# Editing a nanobody against an arthropod DUF7041 protein

A histidine on one of the target's helices sits at the heart of this site, with four side chains of the starting nanobody gathered around it. The target is a DUF7041 domain-containing protein from Arthropoda, possibly just one domain of it. Every structure and outcome here is a model's prediction, not an experimental result.

Target: MKEPSDSSDGKAVSHFEVSRIAVKVPPFWRENPAIWFLQLESQFITNGIVQDSTKYHTVVASVETEILSQVSDIITSPPNNDMYKTLKKRLINIFSDSEERRLKKLLQDA

Starting nanobody: EVQLVESGGGVVQPGGSLRLSCVASRISISILLIAWYRQTPGNQRDWLATIYRKGKPYYADSVKGRFTVSRDNAKNTVYLQMNSLRPEDTALYYCRDLLRGYWGQGTLVTVSS

The two are predicted to dock like this:
């Protein structure tokens, strides 16, 4: 350690198993996937999860097989970059934008 | 009907190595997406590594550089090579077929002096 130097360094979060506590993931929320992702992302922050592929695989581990089958193209051939971002966008699109559900909601709010 | 069986767990000293095996039955491992997870008491399973059919591996930050996943299609097996083991690597280790959602039964790894 040649440059221990500065006082508060808070910069060295080099280990991501801060407490050996895994991300606590609530069940996937089909009716409001955007909020589900906000809850999940709060967990990533709390647990020091920063790597895109770790976030991606956390989602894959946490959702039911039926949901995974609807994104099987991504699961079988994920992009080289932005794996989590791609999966998140797809899941939100599939479940938030159900034409029938969205139309009912709009009529209810109108 | 995919069945996955993990093996190769055991007790090892810190700094040691183990190789875990995930053997598939009723389907060729060559067309599966296999991921490794581990679980400590009271916690959800943590993702560690995934190997895709075309051989590209991905690793969680916590194990990158220490763990290596590989595939041997002739033995219908995916391996997890674990090096430089630490006490915090003590856990039940599982393999999973990502598309079908099946889990193996787990193999215990204990890292202690």
């Amino acid at each position: 350690m040649k440059e221990p130097s500065d006082s508060s360094d808070g910069k060295a979060v080099s280990h991501f198993e801060v407490s050996r506590i895994a991300v606590k993931v609530p069940p996937f929320w089909r009716e409001n996937p955007a909020i589900w992702f906000l809850q999940l992302e709060s967990q990533f922050i709390t647990n020091g999860i920063v790597q895109d592929s770790t976030k991606y695989h956390t989602v894959v581990a946490s959702v039911e097989t039926e949901i995974l089958s609807q994104v099987s193209d991504i699961i079988t051939s994920p992009p080289n970059n932005d794996m989590y971002k791609t999966l998140k966008k797809r899941l939100i699109n599939i479940f938030s934008d159900s034409e029938e559900r969205r139309l009912k909601k709009l009529l209810q709010d109108a | 009907e995919v069945q996955l069986v993990e093996s190769g767990g055991g007790v090892v000293q810190p700094g040691g190595s183990l190789r875990l095996s995930c053997v598939a039955s009723r389907i060729s491992i060559s067309i599966l997406l296999i991921a490794w997870y581990r679980q400590t008491p009271g916690n959800q399973r943590d993702w560690l590594a995934t190997i895709y059919r075309k051989g590209k591996p991905y690793y969680a930050d916590s194990v990158k550089g220490r763990f290596t996943v590989s595939r041997d299609n002739a033995k219908n097996t995916v391996y997890l090579q674990m090096n430089s083991l630490r006490p915090e690597d003590t856990a039940l280790y599982y393999c999973r077929d990502l598309l079908r959602g099946y889990w193996g039964q787990g193999t215990l790894v204990t890292v202690s002096s």

Numbering runs sequentially along each chain, not by an antibody scheme. The histidine is target His57, and its binder partners are framework Trp47 and CDR2 residues Thr50, Tyr52 and Tyr58. All edits are in the binder. Each mutant is built from, and compared with, the best design so far, called the incumbent.

## T50V and G101F

Binder Thr50 rests against target His57 and hydrogen-bonds to it, while Gly101 in CDR3 grazes target Thr65. For binding to the target, the pair is predicted to be detrimental. No reliable pose emerges. Valine lacks threonine's hydroxyl, which may matter, but the added bulk at 101 could also be responsible.

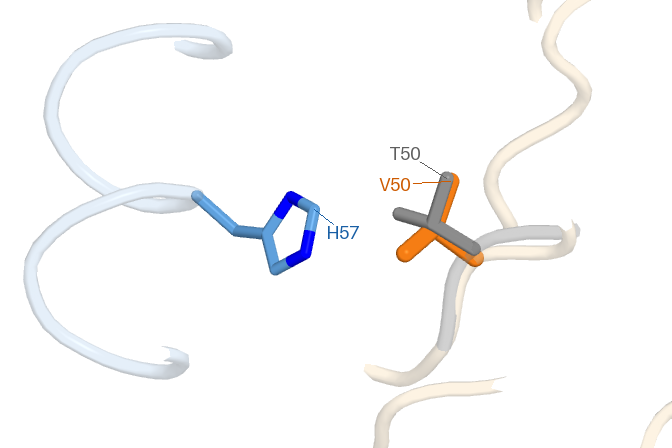
T50V beside target His57, with the old side chain gray, the new one orange and the target's residues blue. Each close-up shows one of several predicted models, with close polar atoms joined by dashes; the discussion ignores those that don't recur across predictions.

## Y52V and G101N

Binder Tyr52 hydrogen-bonds to target His57 and leans on target Pro78, and Gly101 lies at the edge of the interface. This variant is a drop, predicted to bind worse. Its placement is uncertain, so I can only suggest that valine is too short to replace the ring, or that CDR3 misses glycine's flexibility.

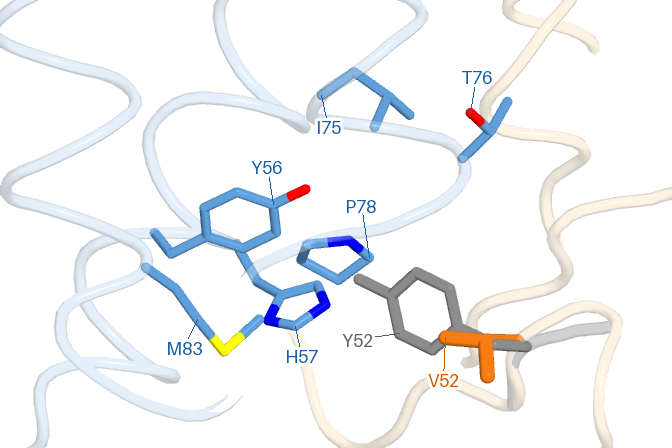
Y52V laid onto the earlier pose, near target His57 and Pro78.

## Y52I and Y59R

Tyr52, the link between target His57 and Pro78, now changes along with CDR2's Tyr59, whose backbone hydrogen-bonds to target Gln51. These edits are expected to lower affinity. There is no trustworthy pose to inspect. Isoleucine offers neither a ring nor a hydrogen-bonding side chain, though its effect can't be separated from the arginine's.

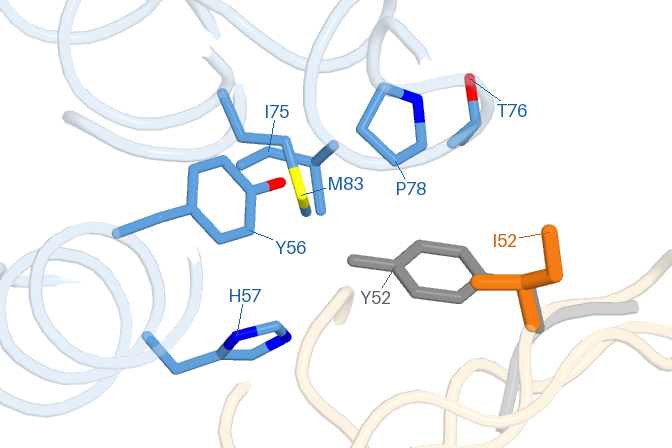
Y52I laid onto the earlier pose, among target His57, Ile75 and Pro78.

## T50P and K56R

In CDR2, Thr50 hydrogen-bonds to target His57 and Lys56 to target Asn80. For predicted binding, the combination is detrimental. The model can't settle on a complex. Proline is my suspect, since it removes the hydroxyl and a backbone NH, but neither edit is tested alone.

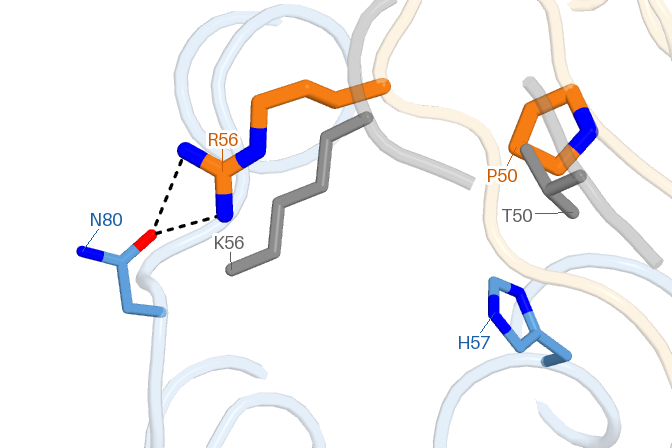
T50P and K56R with target His57 and Asn80.

## K56F and P57T

Binder Lys56 reaches target Asn80, whereas its CDR2 neighbour Pro57 has no lasting contact. The variant is a drop, with weaker modelled binding, so the starting design remains the incumbent. Without a dependable pose the cause is open: phenylalanine may fit poorly beside a polar partner, or losing proline may loosen the loop.

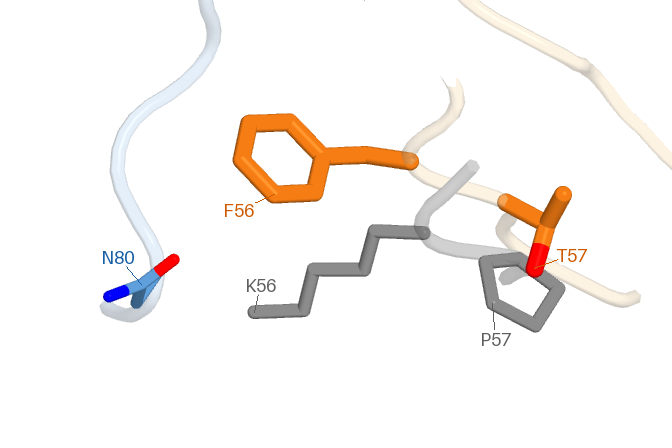
K56F and P57T near target Asn80.

## L33V

Leu33 in CDR1 presses against target Ile75 and Thr76. L33V is expected to raise affinity by a large margin, and this mutant becomes the incumbent.

Val33 only brushes those two residues. Elsewhere, framework Tyr37 gains a hydrogen bond to the backbone of target His57 and framework Trp103 meets target Ala61, while binder Tyr52 loses its bond to His57. Leucine probably props the surfaces apart, and a side chain one carbon smaller lets them settle together.

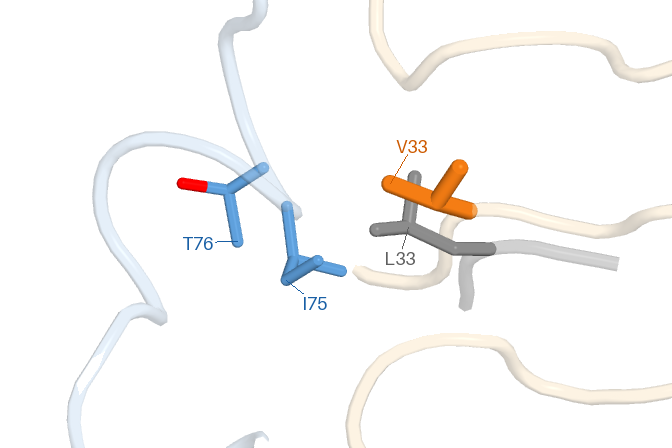
L33V against target Ile75 and Thr76.

## K56G

This edit removes the CDR2 side chain that hydrogen-bonds to target Asn80. For binding, K56G is predicted to be neutral, and the incumbent stays. Gly56 makes no stable contact, and binder Tyr52 regains its bond to target His57. Either the exchange balances out or the lysine's bond is worth little.

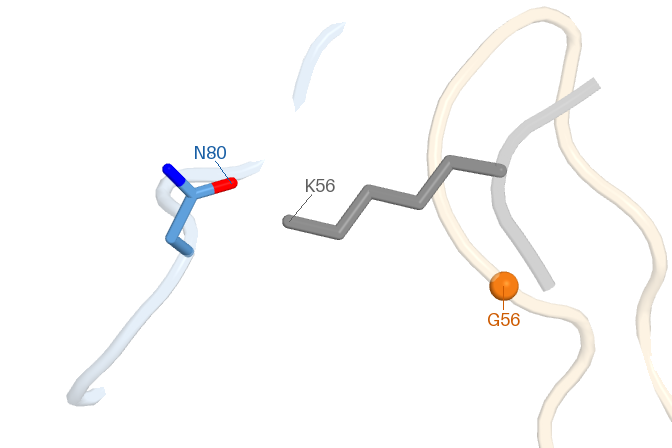
K56G beside target Asn80.

## V33Y and R53N

Binder Val33 skims target Ile75 and Thr76, and Arg53 in CDR2 lies against that same threonine. This one is a drop, computed to bind worse. Tyr33 contacts target Thr76, but Asn53 disengages and binder Leu98 loses target Val60. A large ring at 33 may push the surfaces apart again, although R53N could share the blame.

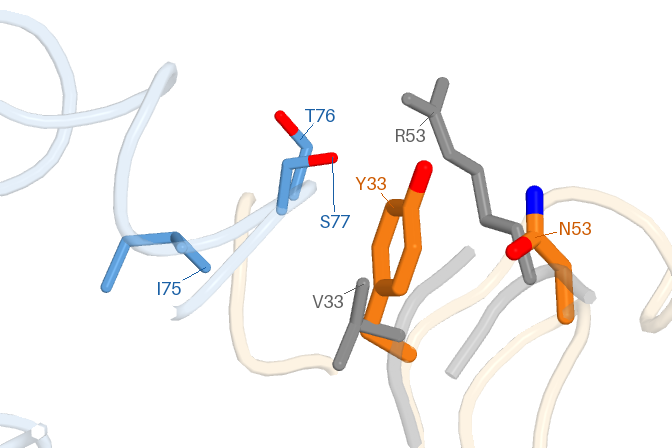
V33Y and R53N with target Ile75, Thr76 and Ser77.

## R53L and R96W

Binder Arg53 touches target Thr76. Arg96 in CDR3 hydrogen-bonds to the backbone of target Val60 and rests on target Ala61. Together the edits are expected to lower affinity sharply. No convincing pose remains. Arginine is well suited to reaching a backbone carbonyl, and a rigid indole probably crowds that spot, but R96W isn't isolated here.

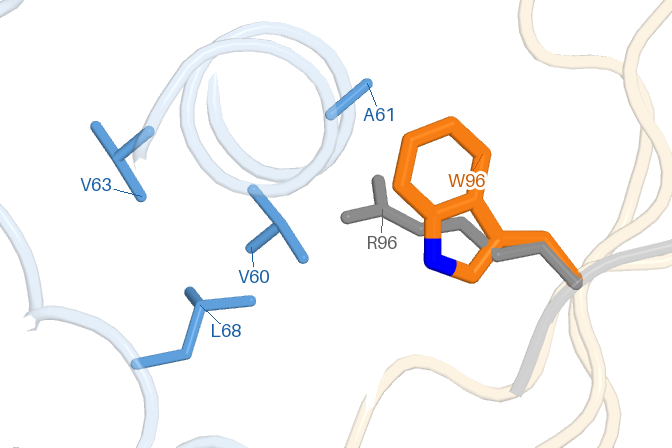
R96W laid onto the earlier pose, near target Val60, Ala61, Val63 and Leu68.

## Y58S and L98S

Tyr58 in CDR2 sits on target Met83, and Leu98 in CDR3 on target Val60. For modelled binding, the double edit is neutral, so it isn't kept.

Ser58 just reaches target Ser53, and Ser98 lightly touches target Val60, Leu68 and Ile75. Binder Tyr52 recovers its bond to target His57, while framework Gln44 loses one to the backbone of target Val25. Neither large side chain seems essential, unless opposing effects cancel.

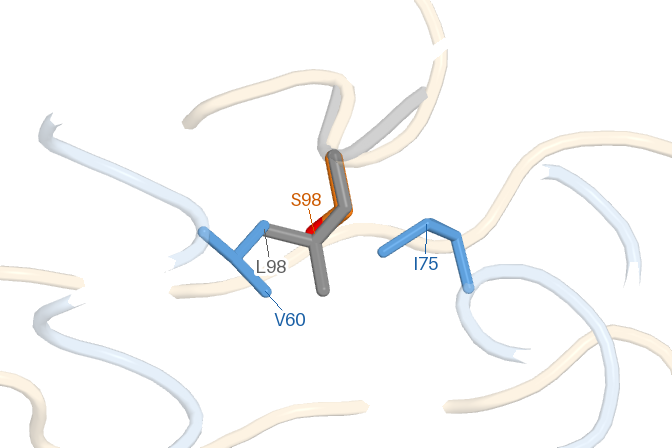
L98S near target Val60 and Ile75, with the old binder laid onto the new pose.

## L98I

Binder Leu98, in contact with target Val60, is swapped for its isomer. The L98I variant is a drop, predicted to bind worse.

Ile98 reaches both Val60 and Ile75 on the target, and binder Tyr52 and Tyr58 pick up contacts with target His57. However, framework Asp61 loses its bond to target Gln51, and Trp103 leaves target Ala61. Branching nearer the backbone may nudge the binder enough to cost those framework contacts.

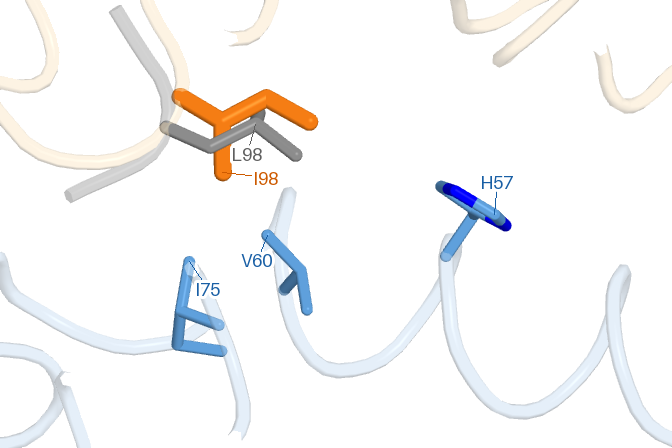
L98I among target His57, Val60 and Ile75.

## Y52W and L98Q

In the incumbent, Tyr52 leans on target Pro78 and Leu98 on target Val60. These edits are expected to raise affinity, and both carry forward.

Trp52 spans target His57 and Pro78 and hydrogen-bonds to the backbone of target Ile75, while Gln98 makes only glancing contacts. Binder Trp47 gains a hydrogen bond to target His57, and Tyr58 one to the backbone of target Asn80. The indole, with its broad face and NH donor, looks well suited to this patch, but the gain belongs to the pair.

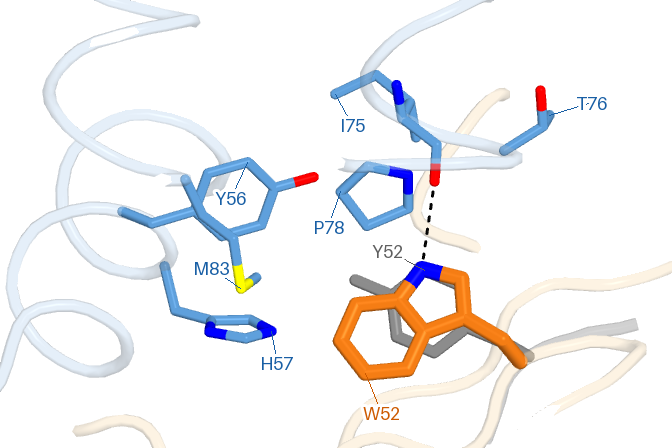
Y52W among target His57, Ile75, Pro78 and Met83.

## Y59I and L99N

Binder Tyr59 holds target Gln51 through its backbone, and Leu99 in CDR3 covers target Ser72, Ile75 and Thr76. For binding, the pair is computed to be detrimental.

Ile59 keeps the backbone bond. Asn99 still touches target Ile75 and hydrogen-bonds to Thr76 but gives up Ser72, and binder Tyr58 loses its bond to target Asn80. A new polar bond may not repay the loss of leucine's nonpolar coverage.

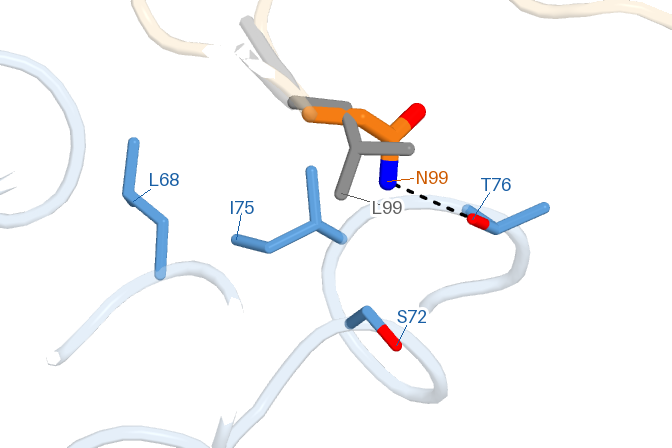
L99N beside target Leu68, Ser72, Ile75 and Thr76.

## R53S and R100K

Arg53 in CDR2 now only grazes target Thr76, as Arg100 in CDR3 does target Thr65. The prediction is no gain, no loss, and the incumbent stands. Ser53 has no regular partner, and Lys100 hydrogen-bonds to target Thr65 through its backbone. Both arginine side chains appear peripheral.

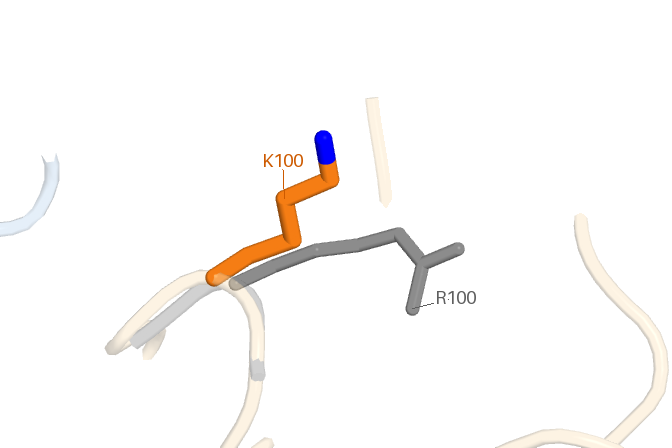
R100K, with no target residue close enough to draw.

## P57T

Pro57 in CDR2 has no persistent contact with the target. P57T is expected to leave affinity intact, and it isn't adopted. Thr57 also stays clear, though binder Lys56 regains its bond to target Asn80. This tolerance hints that K56F caused the earlier paired loss, but the background has changed since then.

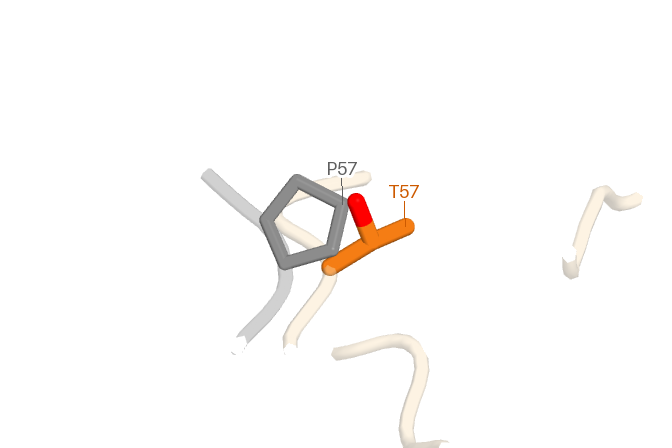
P57T, with no target residue within drawing range.

## I31S and Y58G

Ile31 in CDR1 makes no steady contact, while binder Tyr58 lies on target Met83 and bonds to the backbone of target Asn80. For binding, the pair is predicted to be beneficial, giving a new incumbent.

Neither new residue engages the target. Instead, binder Val33 settles onto target Thr76 and Lys56 bonds to target Asn80. Removing the ring may let neighbouring residues seat better, but the contacts don't fully explain the gain or say which edit supplies it.

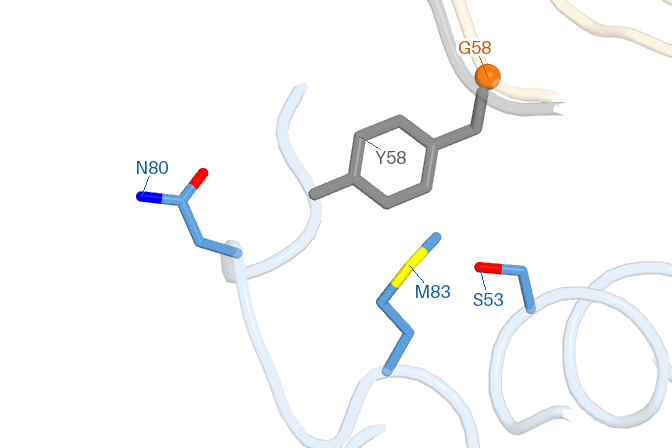
Y58G near target Ser53, Asn80 and Met83.

## V33A and Y59R

Binder Val33 rests on target Thr76, and Tyr59's backbone bonds to target Gln51. The variant is a drop, with poorer predicted binding.

Ala33 scarcely reaches target Ile75 and Thr76, while Arg59 keeps the backbone bond. Binder Trp52 and Arg53 gain contacts with target Tyr56 and the Thr76 backbone, respectively, but binder Tyr37, Trp52 and Lys56 lose hydrogen bonds. Alanine may be too small, although the arginine could contribute.

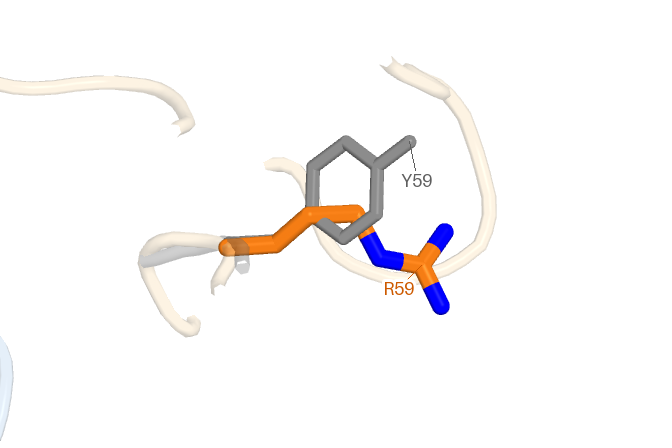
Y59R, with no target residue near enough to show.

## W52A

Binder Trp52 covers target His57, Thr76, Pro78 and Met83 and bonds to the backbone of target Ile75. W52A is expected to lower affinity drastically. Ala52 makes no lasting contact, and the binder shifts its pose. Since this is a single edit, it is good evidence that the indole anchors the modelled interface.

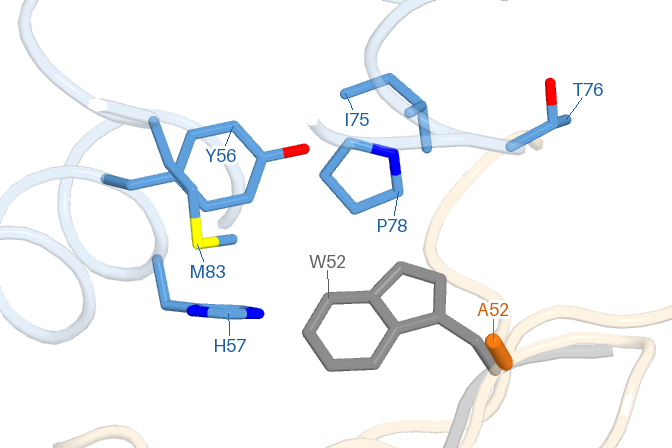
W52A among target His57, Ile75, Thr76, Pro78 and Met83.

## I29V

Ile29 in CDR1 has no consistent partner on the target. For predicted binding, I29V is neutral, and the incumbent is unchanged. Val29 stays off the interface too, so the missing carbon presumably has little to affect.

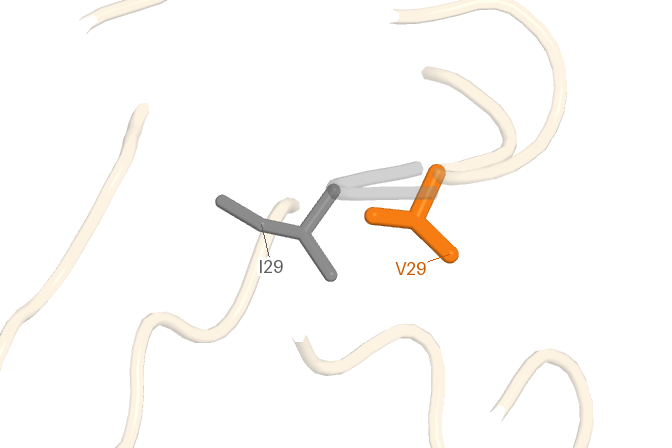
I29V, with no target residue close enough to appear.

## The resulting design and what the target wants

The best design carries I31S, L33V, Y52W, Y58G and L98Q. It is predicted to bind far better than the start, with a confidently modelled interface.

Final nanobody: EVQLVESGGGVVQPGGSLRLSCVASRISISSLVIAWYRQTPGNQRDWLATIWRKGKPGYADSVKGRFTVSRDNAKNTVYLQMNSLRPEDTALYYCRDQLRGYWGQGTLVTVSS

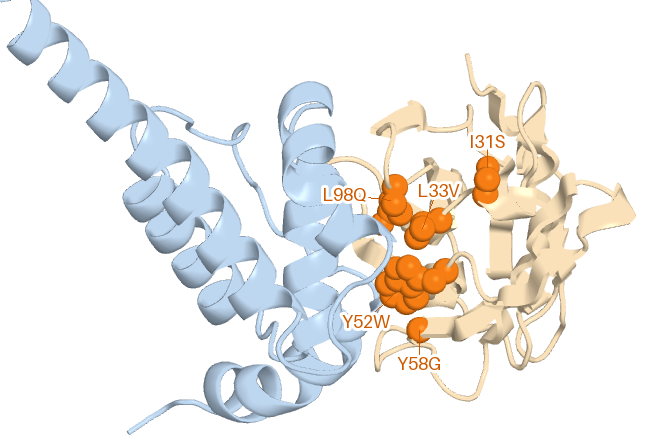
The whole final complex, with the target pale blue, the binder pale orange and side chains that differ from the start as orange spheres.

The predictions most clearly favor tryptophan at binder position 52, where it covers the target's His57, Pro78 and Met83 patch and bonds to the Ile75 backbone, and valine at 33, facing target Thr76. Leucine at 33 fares much worse, and mutants carrying tyrosine or alanine there also lose ground.

On the weaker evidence of paired edits, they favor keeping binder Thr50's hydroxyl for target His57, Arg96 for the target's Val60 backbone, and nonpolar Leu99 over target Ser72 and Ile75. Glycine at 58 and glutamine at 98 both fit. The framework, never edited, supplies much of the remaining interface: Tyr37 and Trp47 hold target His57, Trp103 meets target Ala61, and Asp61 bonds to target Gln51.

The predictions argue against small or aliphatic residues at 52, isoleucine at 98, and probably proline at 50 or tryptophan at 96. They also caution against chasing local contacts, since a side chain that touches less of the target can leave the whole binder better seated.